Q: The target is the DED domain of human caspase-10.

Target sequence: LFRNLLYELSEGIDSENLKDMIFLLKDSLPKTEMTSLSFLAFLEKQGKIDEDNLTCLEDLCKTVVPKLLRNIEK

Starting minibinder: SEAERRNERFYMRFLEVLRRSLPPAELRKYIRDMRKAYENGASRELFNEFLRKYRDLVRKLPREIAEFIRSQ

Modelled complex:
Amino acid sequence: LFRNLLYELSEGIDSENLKDMIFLLKDSLPKTEMTSLSFLAFLEKQGKIDEDNLTCLEDLCKTVVPKLLRNIEK
Amino acid sequence: SEAERRNERFYMRFLEVLRRSLPPAELRKYIRDMRKAYENGASRELFNEFLRKYRDLVRKLPREIAEFIRSQ
């Protein structure tokens, strides 16, 4: 399930990774204080990611924490 | 302060240029240091230290941005 994927990804995003991702998206995101899970949920709520389109999250992982890309397969 | 806000806008424009100009693997090399400089007040001193560390990046930037950086 998509929500299980987001949960697993949130466990792999440490605080420094999260700060880097927020920094990369700062012009696109008005909020700056988030947990890794709430950040991913916010991206989903804003329509930046969904079950069929994970491109934004893939790009973030490629830049910040490439090892998580294998969790996004499928 | 106004100087800090000007520096923040400069950092955001610089980040936007980098995102458009570099593949993710290249951007990854710089992002941690750039974020740290931004978080420490976006000071001119910290930014110049970043640029000295990554001189090859400055050569890749559009000329108008490089001139802006040097004028700051």

A: All structures and binding outcomes here are a model's predictions, not measurements.

Q: How does the binder fare with R19K and I31L?

A: The modelled interface improves, and this mutant becomes the parent for further mutations. On helix 1, K19 keeps arginine's packing and backbone hydrogen bond with target L24. On helix 2, L31 still meets target F23 and L24 and now reaches D20. Leucine may fit better, but neither mutation can be credited alone.

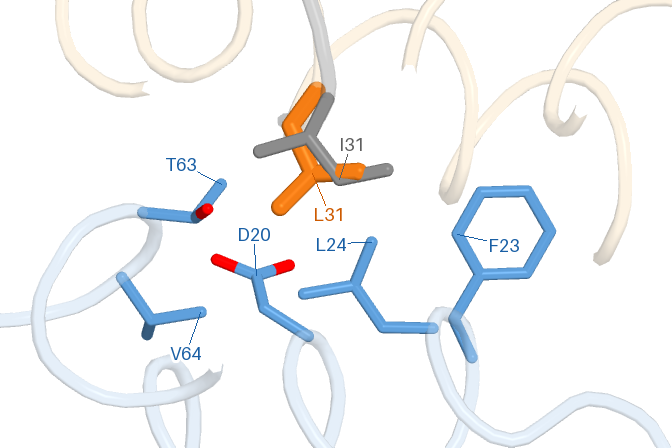
Binder I31L, old side chain gray and new orange, with target D20, F23, L24, T63 and V64 in blue. Throughout, dashed lines are the polar contacts of just the one model drawn; a bond that most other predictions lack is treated as absent in the text.

Q: What about A25E on helix 2?

A: It is predicted to be harmless, with no gain, so the parent stays. Neither side chain makes lasting contact with the target, though binder R32 stops packing against target E16.

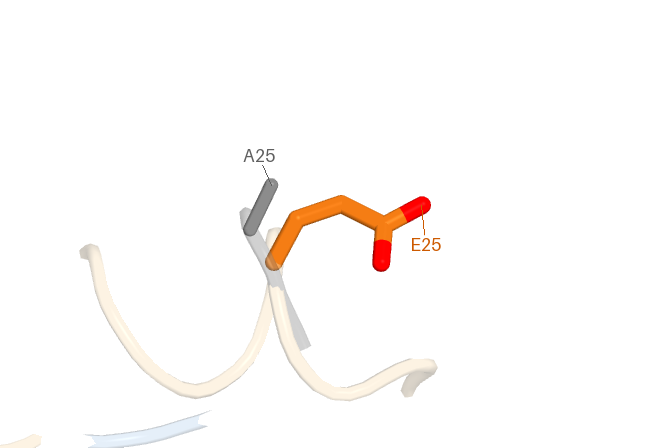
Binder A25E, with no target residue near enough to show.

Q: And R28Y with R32Y, on the same helix?

A: The modelled interface deteriorates sharply. In the parent, R28 rests against target T63 and P66, while R32 touches target E16 and forms a salt bridge with D20. The mutant cannot be placed reliably, so the tyrosines' contacts are unknown.

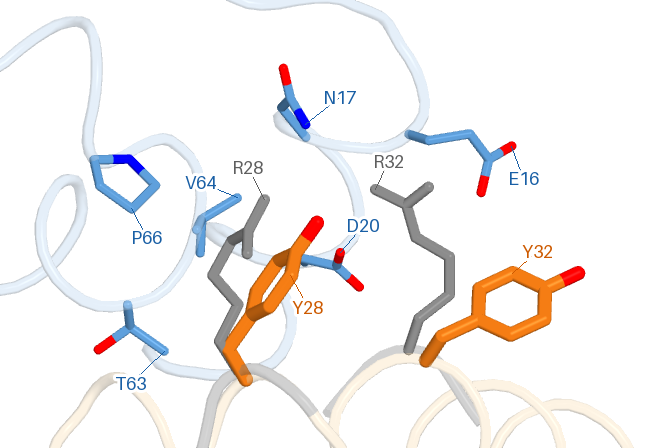
Binder R28Y and R32Y, with target E16, N17, D20, T63, V64 and P66.

Q: What does E16Q do on the binder's first helix?

A: It is probably harmful, by the model, and is not kept. The glutamate lies against target K26 in a salt bridge, whereas glutamine makes no stable contact. Losing that charge pairing may be the cost.

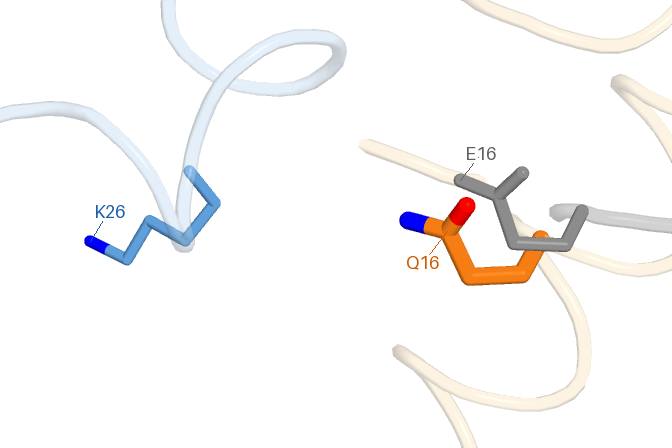
Binder E16Q beside target K26.

Q: How about R32S and Y38V on helix 2?

A: This mutant is predicted to bind more weakly. Short, neutral S32 only grazes target D20, giving up the salt bridge and the packing against target E16. V38 still touches target F23, as tyrosine does. Elsewhere, binder M12 and L15 lose target K26 and L24 respectively, although binder E8 gains a salt bridge to K26.

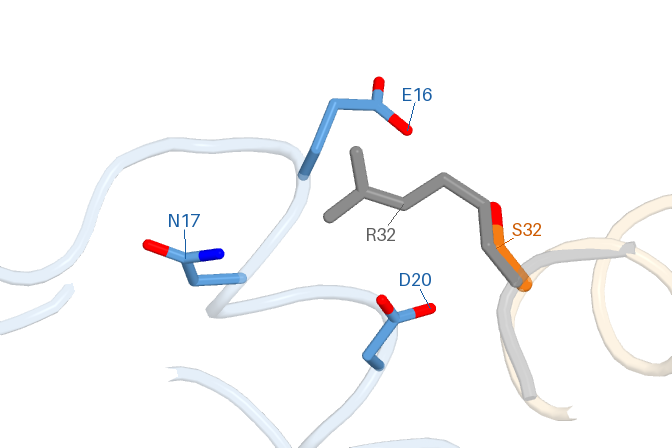
Binder R32S, with target E16, N17 and D20.

Q: What happens with L31W?

A: It is computed to be unfavorable. Tryptophan keeps leucine's contacts with target D20, F23 and L24 and adds a hydrogen bond to the D20 backbone. However, binder L15 loses target L24 and binder M34 loses target F23, suggesting that the large ring disturbs its neighbors' packing.

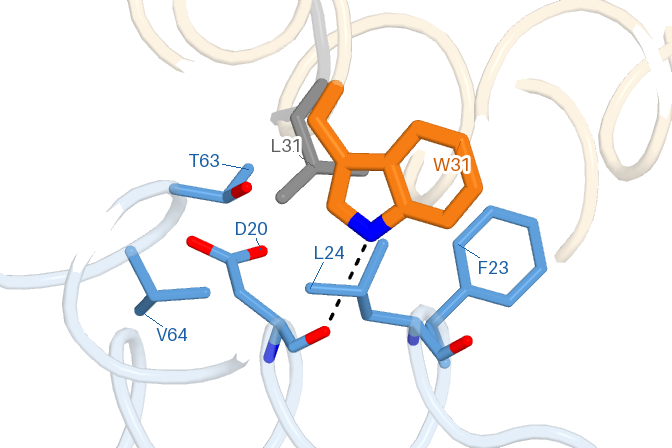
Binder L31W among target D20, F23, L24, T63 and V64.

Q: And V17I on helix 1 with N48E on helix 3?

A: The prediction is essentially unchanged, and the parent stays. Neither position engages the target steadily, before or after.

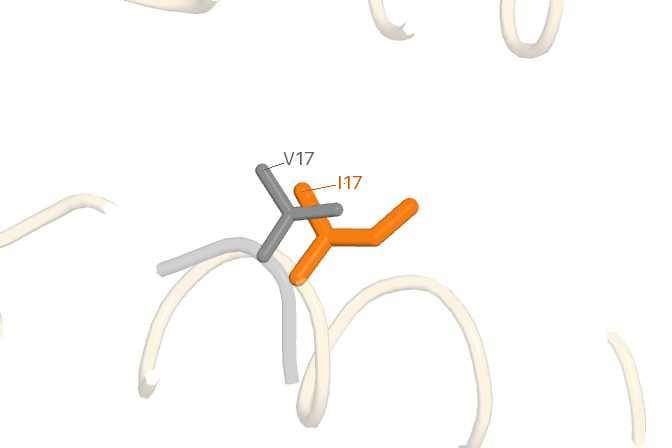
Binder V17I, with no target residue within drawing distance.

Q: What of M34L on helix 2?

A: It is predicted to be helpful and joins R19K and I31L in the new parent. Both side chains lie against target F23, so the contacts do not explain the gain. Perhaps the less flexible leucine settles more readily against the aromatic ring.

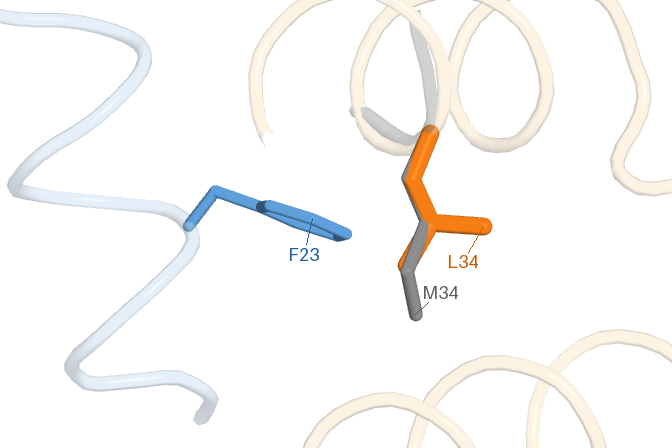
Binder M34L beside target F23.

Q: How do L15V and R28F fare together?

A: The mutant is far less likely to bind, by the model. On helix 1, the shorter V15 keeps target F23 but loses L24. F28 touches target V64, but lacks arginine's hydrogen bond to that backbone and its packing against T63 and P66. Binder K19 also loses its hydrogen bond to target L24, and binder K36 its salt bridge to target E16. Either mutation could be responsible.

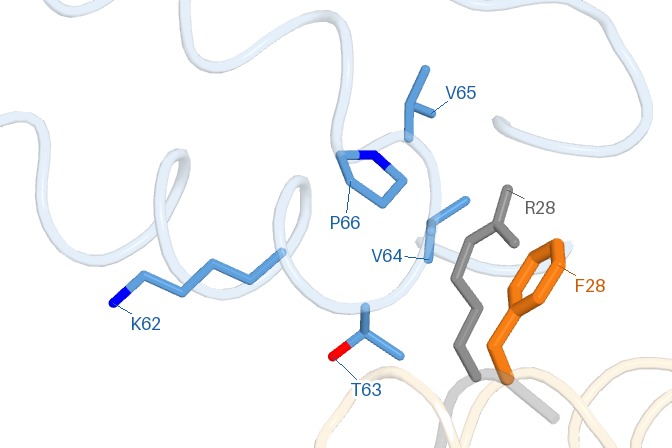
Binder R28F, with target K62, T63, V64, V65 and P66.

Q: What about M12R on helix 1 with L61Y in a loop?

A: The pair is predicted to be harmful. Binder M12 lies across target F23 and K26, whereas R12 loses F23 and brings a positive charge close to K26. Position 61 has no lasting target contact either way. Repulsion and lost hydrophobic packing are plausible causes, though L61Y cannot be excluded.

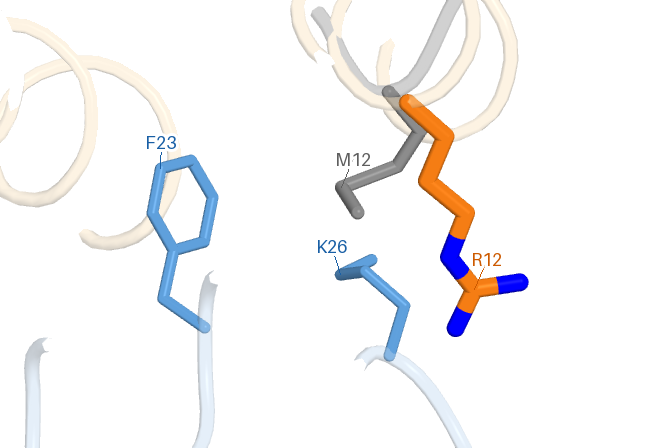
Binder M12R, with target F23 and K26.

Q: And L31H with R32H?

A: The modelled interface improves slightly, making this the parent. H31 gives up target F23, keeps D20 and L24, and reaches T63 and V64. Both histidines hydrogen-bond to target D20, replacing R32's salt bridge there and its packing against target E16. Binder P24 gains contact with target D59 and a backbone hydrogen bond to T63, while binder K36 loses its salt bridge to target E16. These trades may explain why the gain is small.

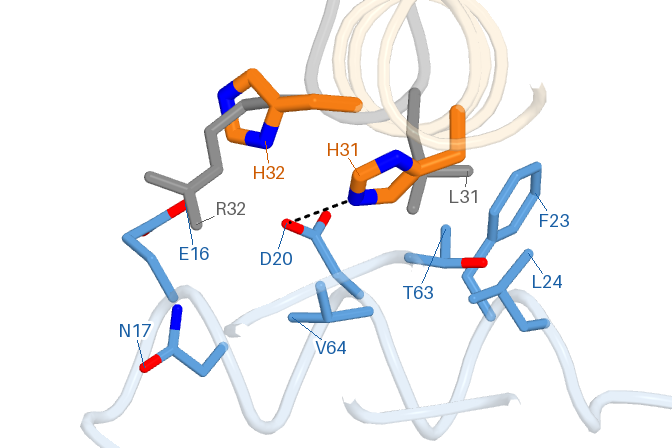
Binder L31H and R32H, with target E16, N17, D20, F23, L24, T63 and V64.

Q: What if the binder now takes E16Q and H31L?

A: The combination is computed to be neutral, so the parent stays. Leucine regains target F23 but loses T63, V64 and the hydrogen bond to D20, apparently an even exchange. Binder E16 has no stable target contact in this parent, so this time glutamine has no salt bridge to break.

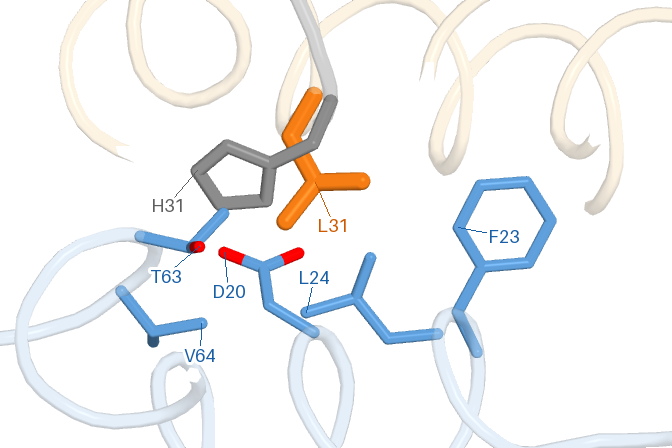
Binder H31L among target D20, F23, L24, T63 and V64.

Q: How about R28F with R35I, both on helix 2?

A: Predicted binding is much weaker. The parent's R28 hydrogen-bonds to the backbone of target T63 and V64. Its R35 forms salt bridges with target E16 and D20 and lies against target K19 and F23. Neither new side chain can supply those polar bonds, and the mutant's placement is too uncertain to assign contacts.

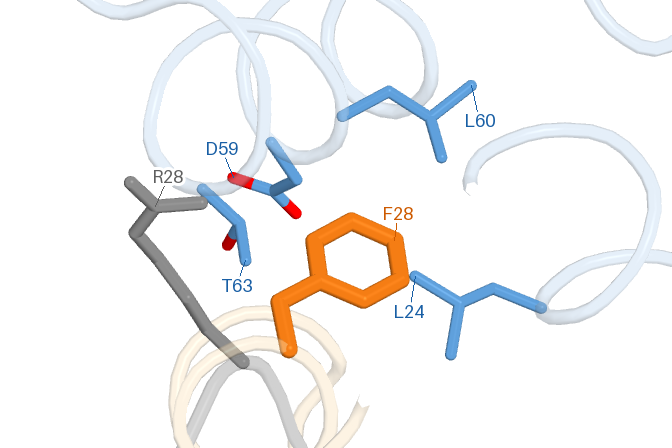
Binder R28F, with the parent overlaid on the new pose, near target L24, D59, L60 and T63.

Q: And R28I with R35Y?

A: This pair is computed to be strongly unfavorable, with no dependable binding arrangement. Isoleucine's side chain cannot donate hydrogen bonds to the target backbone. Tyrosine has a hydroxyl but lacks the positive charge that presumably suits target E16 and D20.

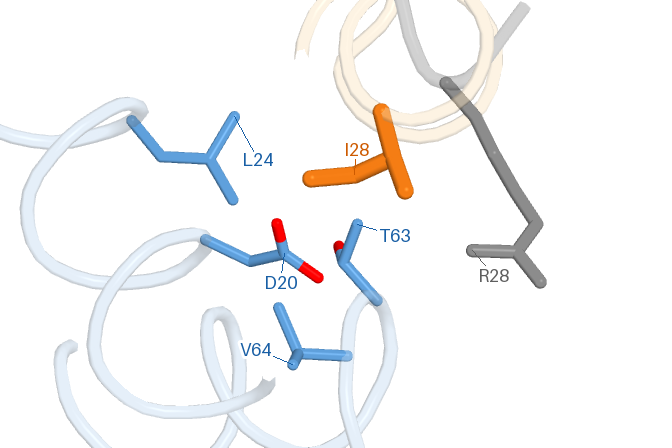
Binder R28I, with the parent overlaid on the new pose, near target D20, L24, T63 and V64.

Q: What do L27S and R28V do?

A: The modelled interface deteriorates greatly, and the new contacts cannot be trusted. In the parent, both helix 2 residues rest against target T63. Shorter side chains plausibly give up that packing along with arginine's hydrogen bonds.

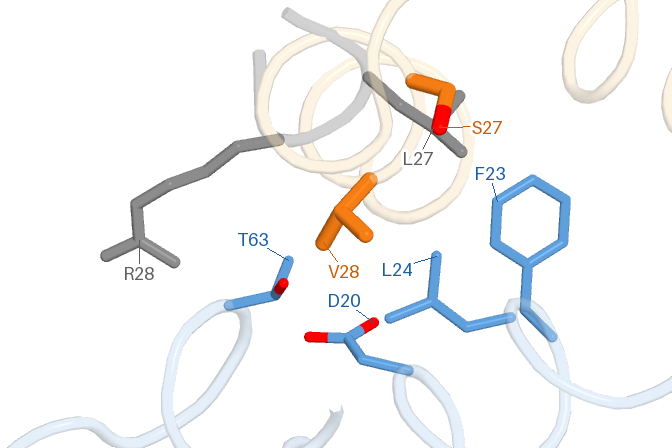
Binder L27S and R28V, with the parent overlaid on the new pose, near target D20, F23, L24 and T63.

Q: What about R28Y with R35L?

A: By the model, this mutant is much less likely to bind, and its position on the target is unresolved. Removing R28's bonds to the target backbone and R35's salt bridges is a likely cause, though their shares cannot be separated.

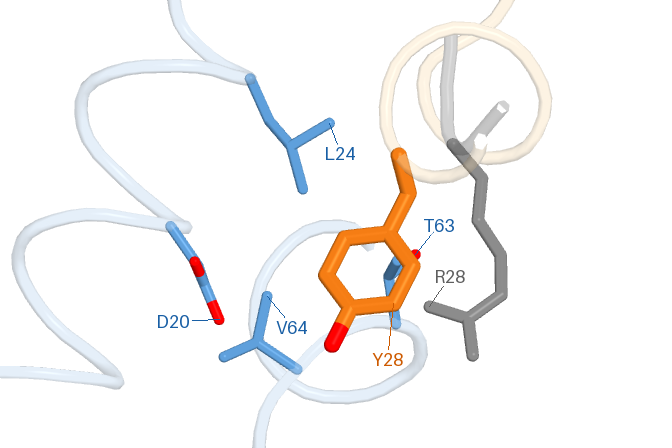
Binder R28Y, with the parent overlaid on the new pose, near target D20, L24, T63 and V64.

Q: Which design ranks highest overall?

A: The parent carrying R19K, I31H, R32H and M34L relative to the start. It is predicted to bind far more tightly than the starting design, with moderate confidence in its modelled interface.

Its sequence: SEAERRNERFYMRFLEVLKRSLPPAELRKYHHDLRKAYENGASRELFNEFLRKYRDLVRKLPREIAEFIRSQ

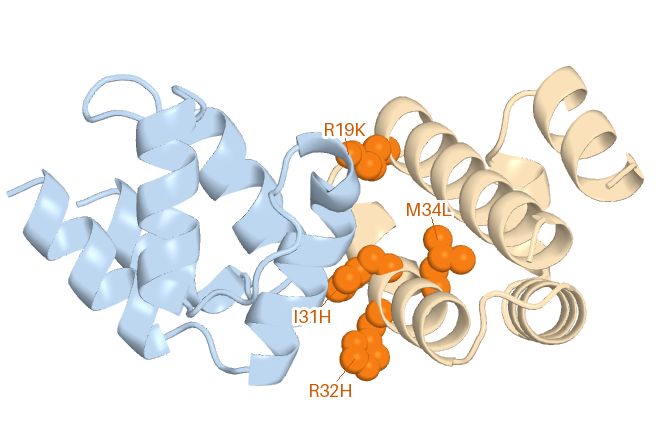
The whole final complex, target pale blue and binder pale orange, with side chains that differ from the start as orange spheres.

Q: What does this target want from a binder?

A: The predictions favor hydrophobic packing around target F23 and L24, supplied by binder M12, L15, L34 and Y38, with leucine preferred to methionine at 34. Binder K19 adds a hydrogen bond to the target L24 backbone. At binder position 31, medium-sized leucine or histidine both serve.

They also favor polar partners for the target's acidic residues: positively charged binder R35 for E16 and D20, and histidine or arginine at binder position 32 to reach D20. Around target T63, they favor binder P24, L27 and R28, whose long side chain both packs and donates hydrogen bonds to the backbone. Every mutant replacing R28 fares far worse, although each carries a second mutation.

The predictions argue against tryptophan at binder position 31 and, from paired mutations only, against replacing R28 or R35 with hydrophobic or aromatic residues, putting small side chains at 15, 27, 32 or 38, or placing a positive charge at 12 beside target K26.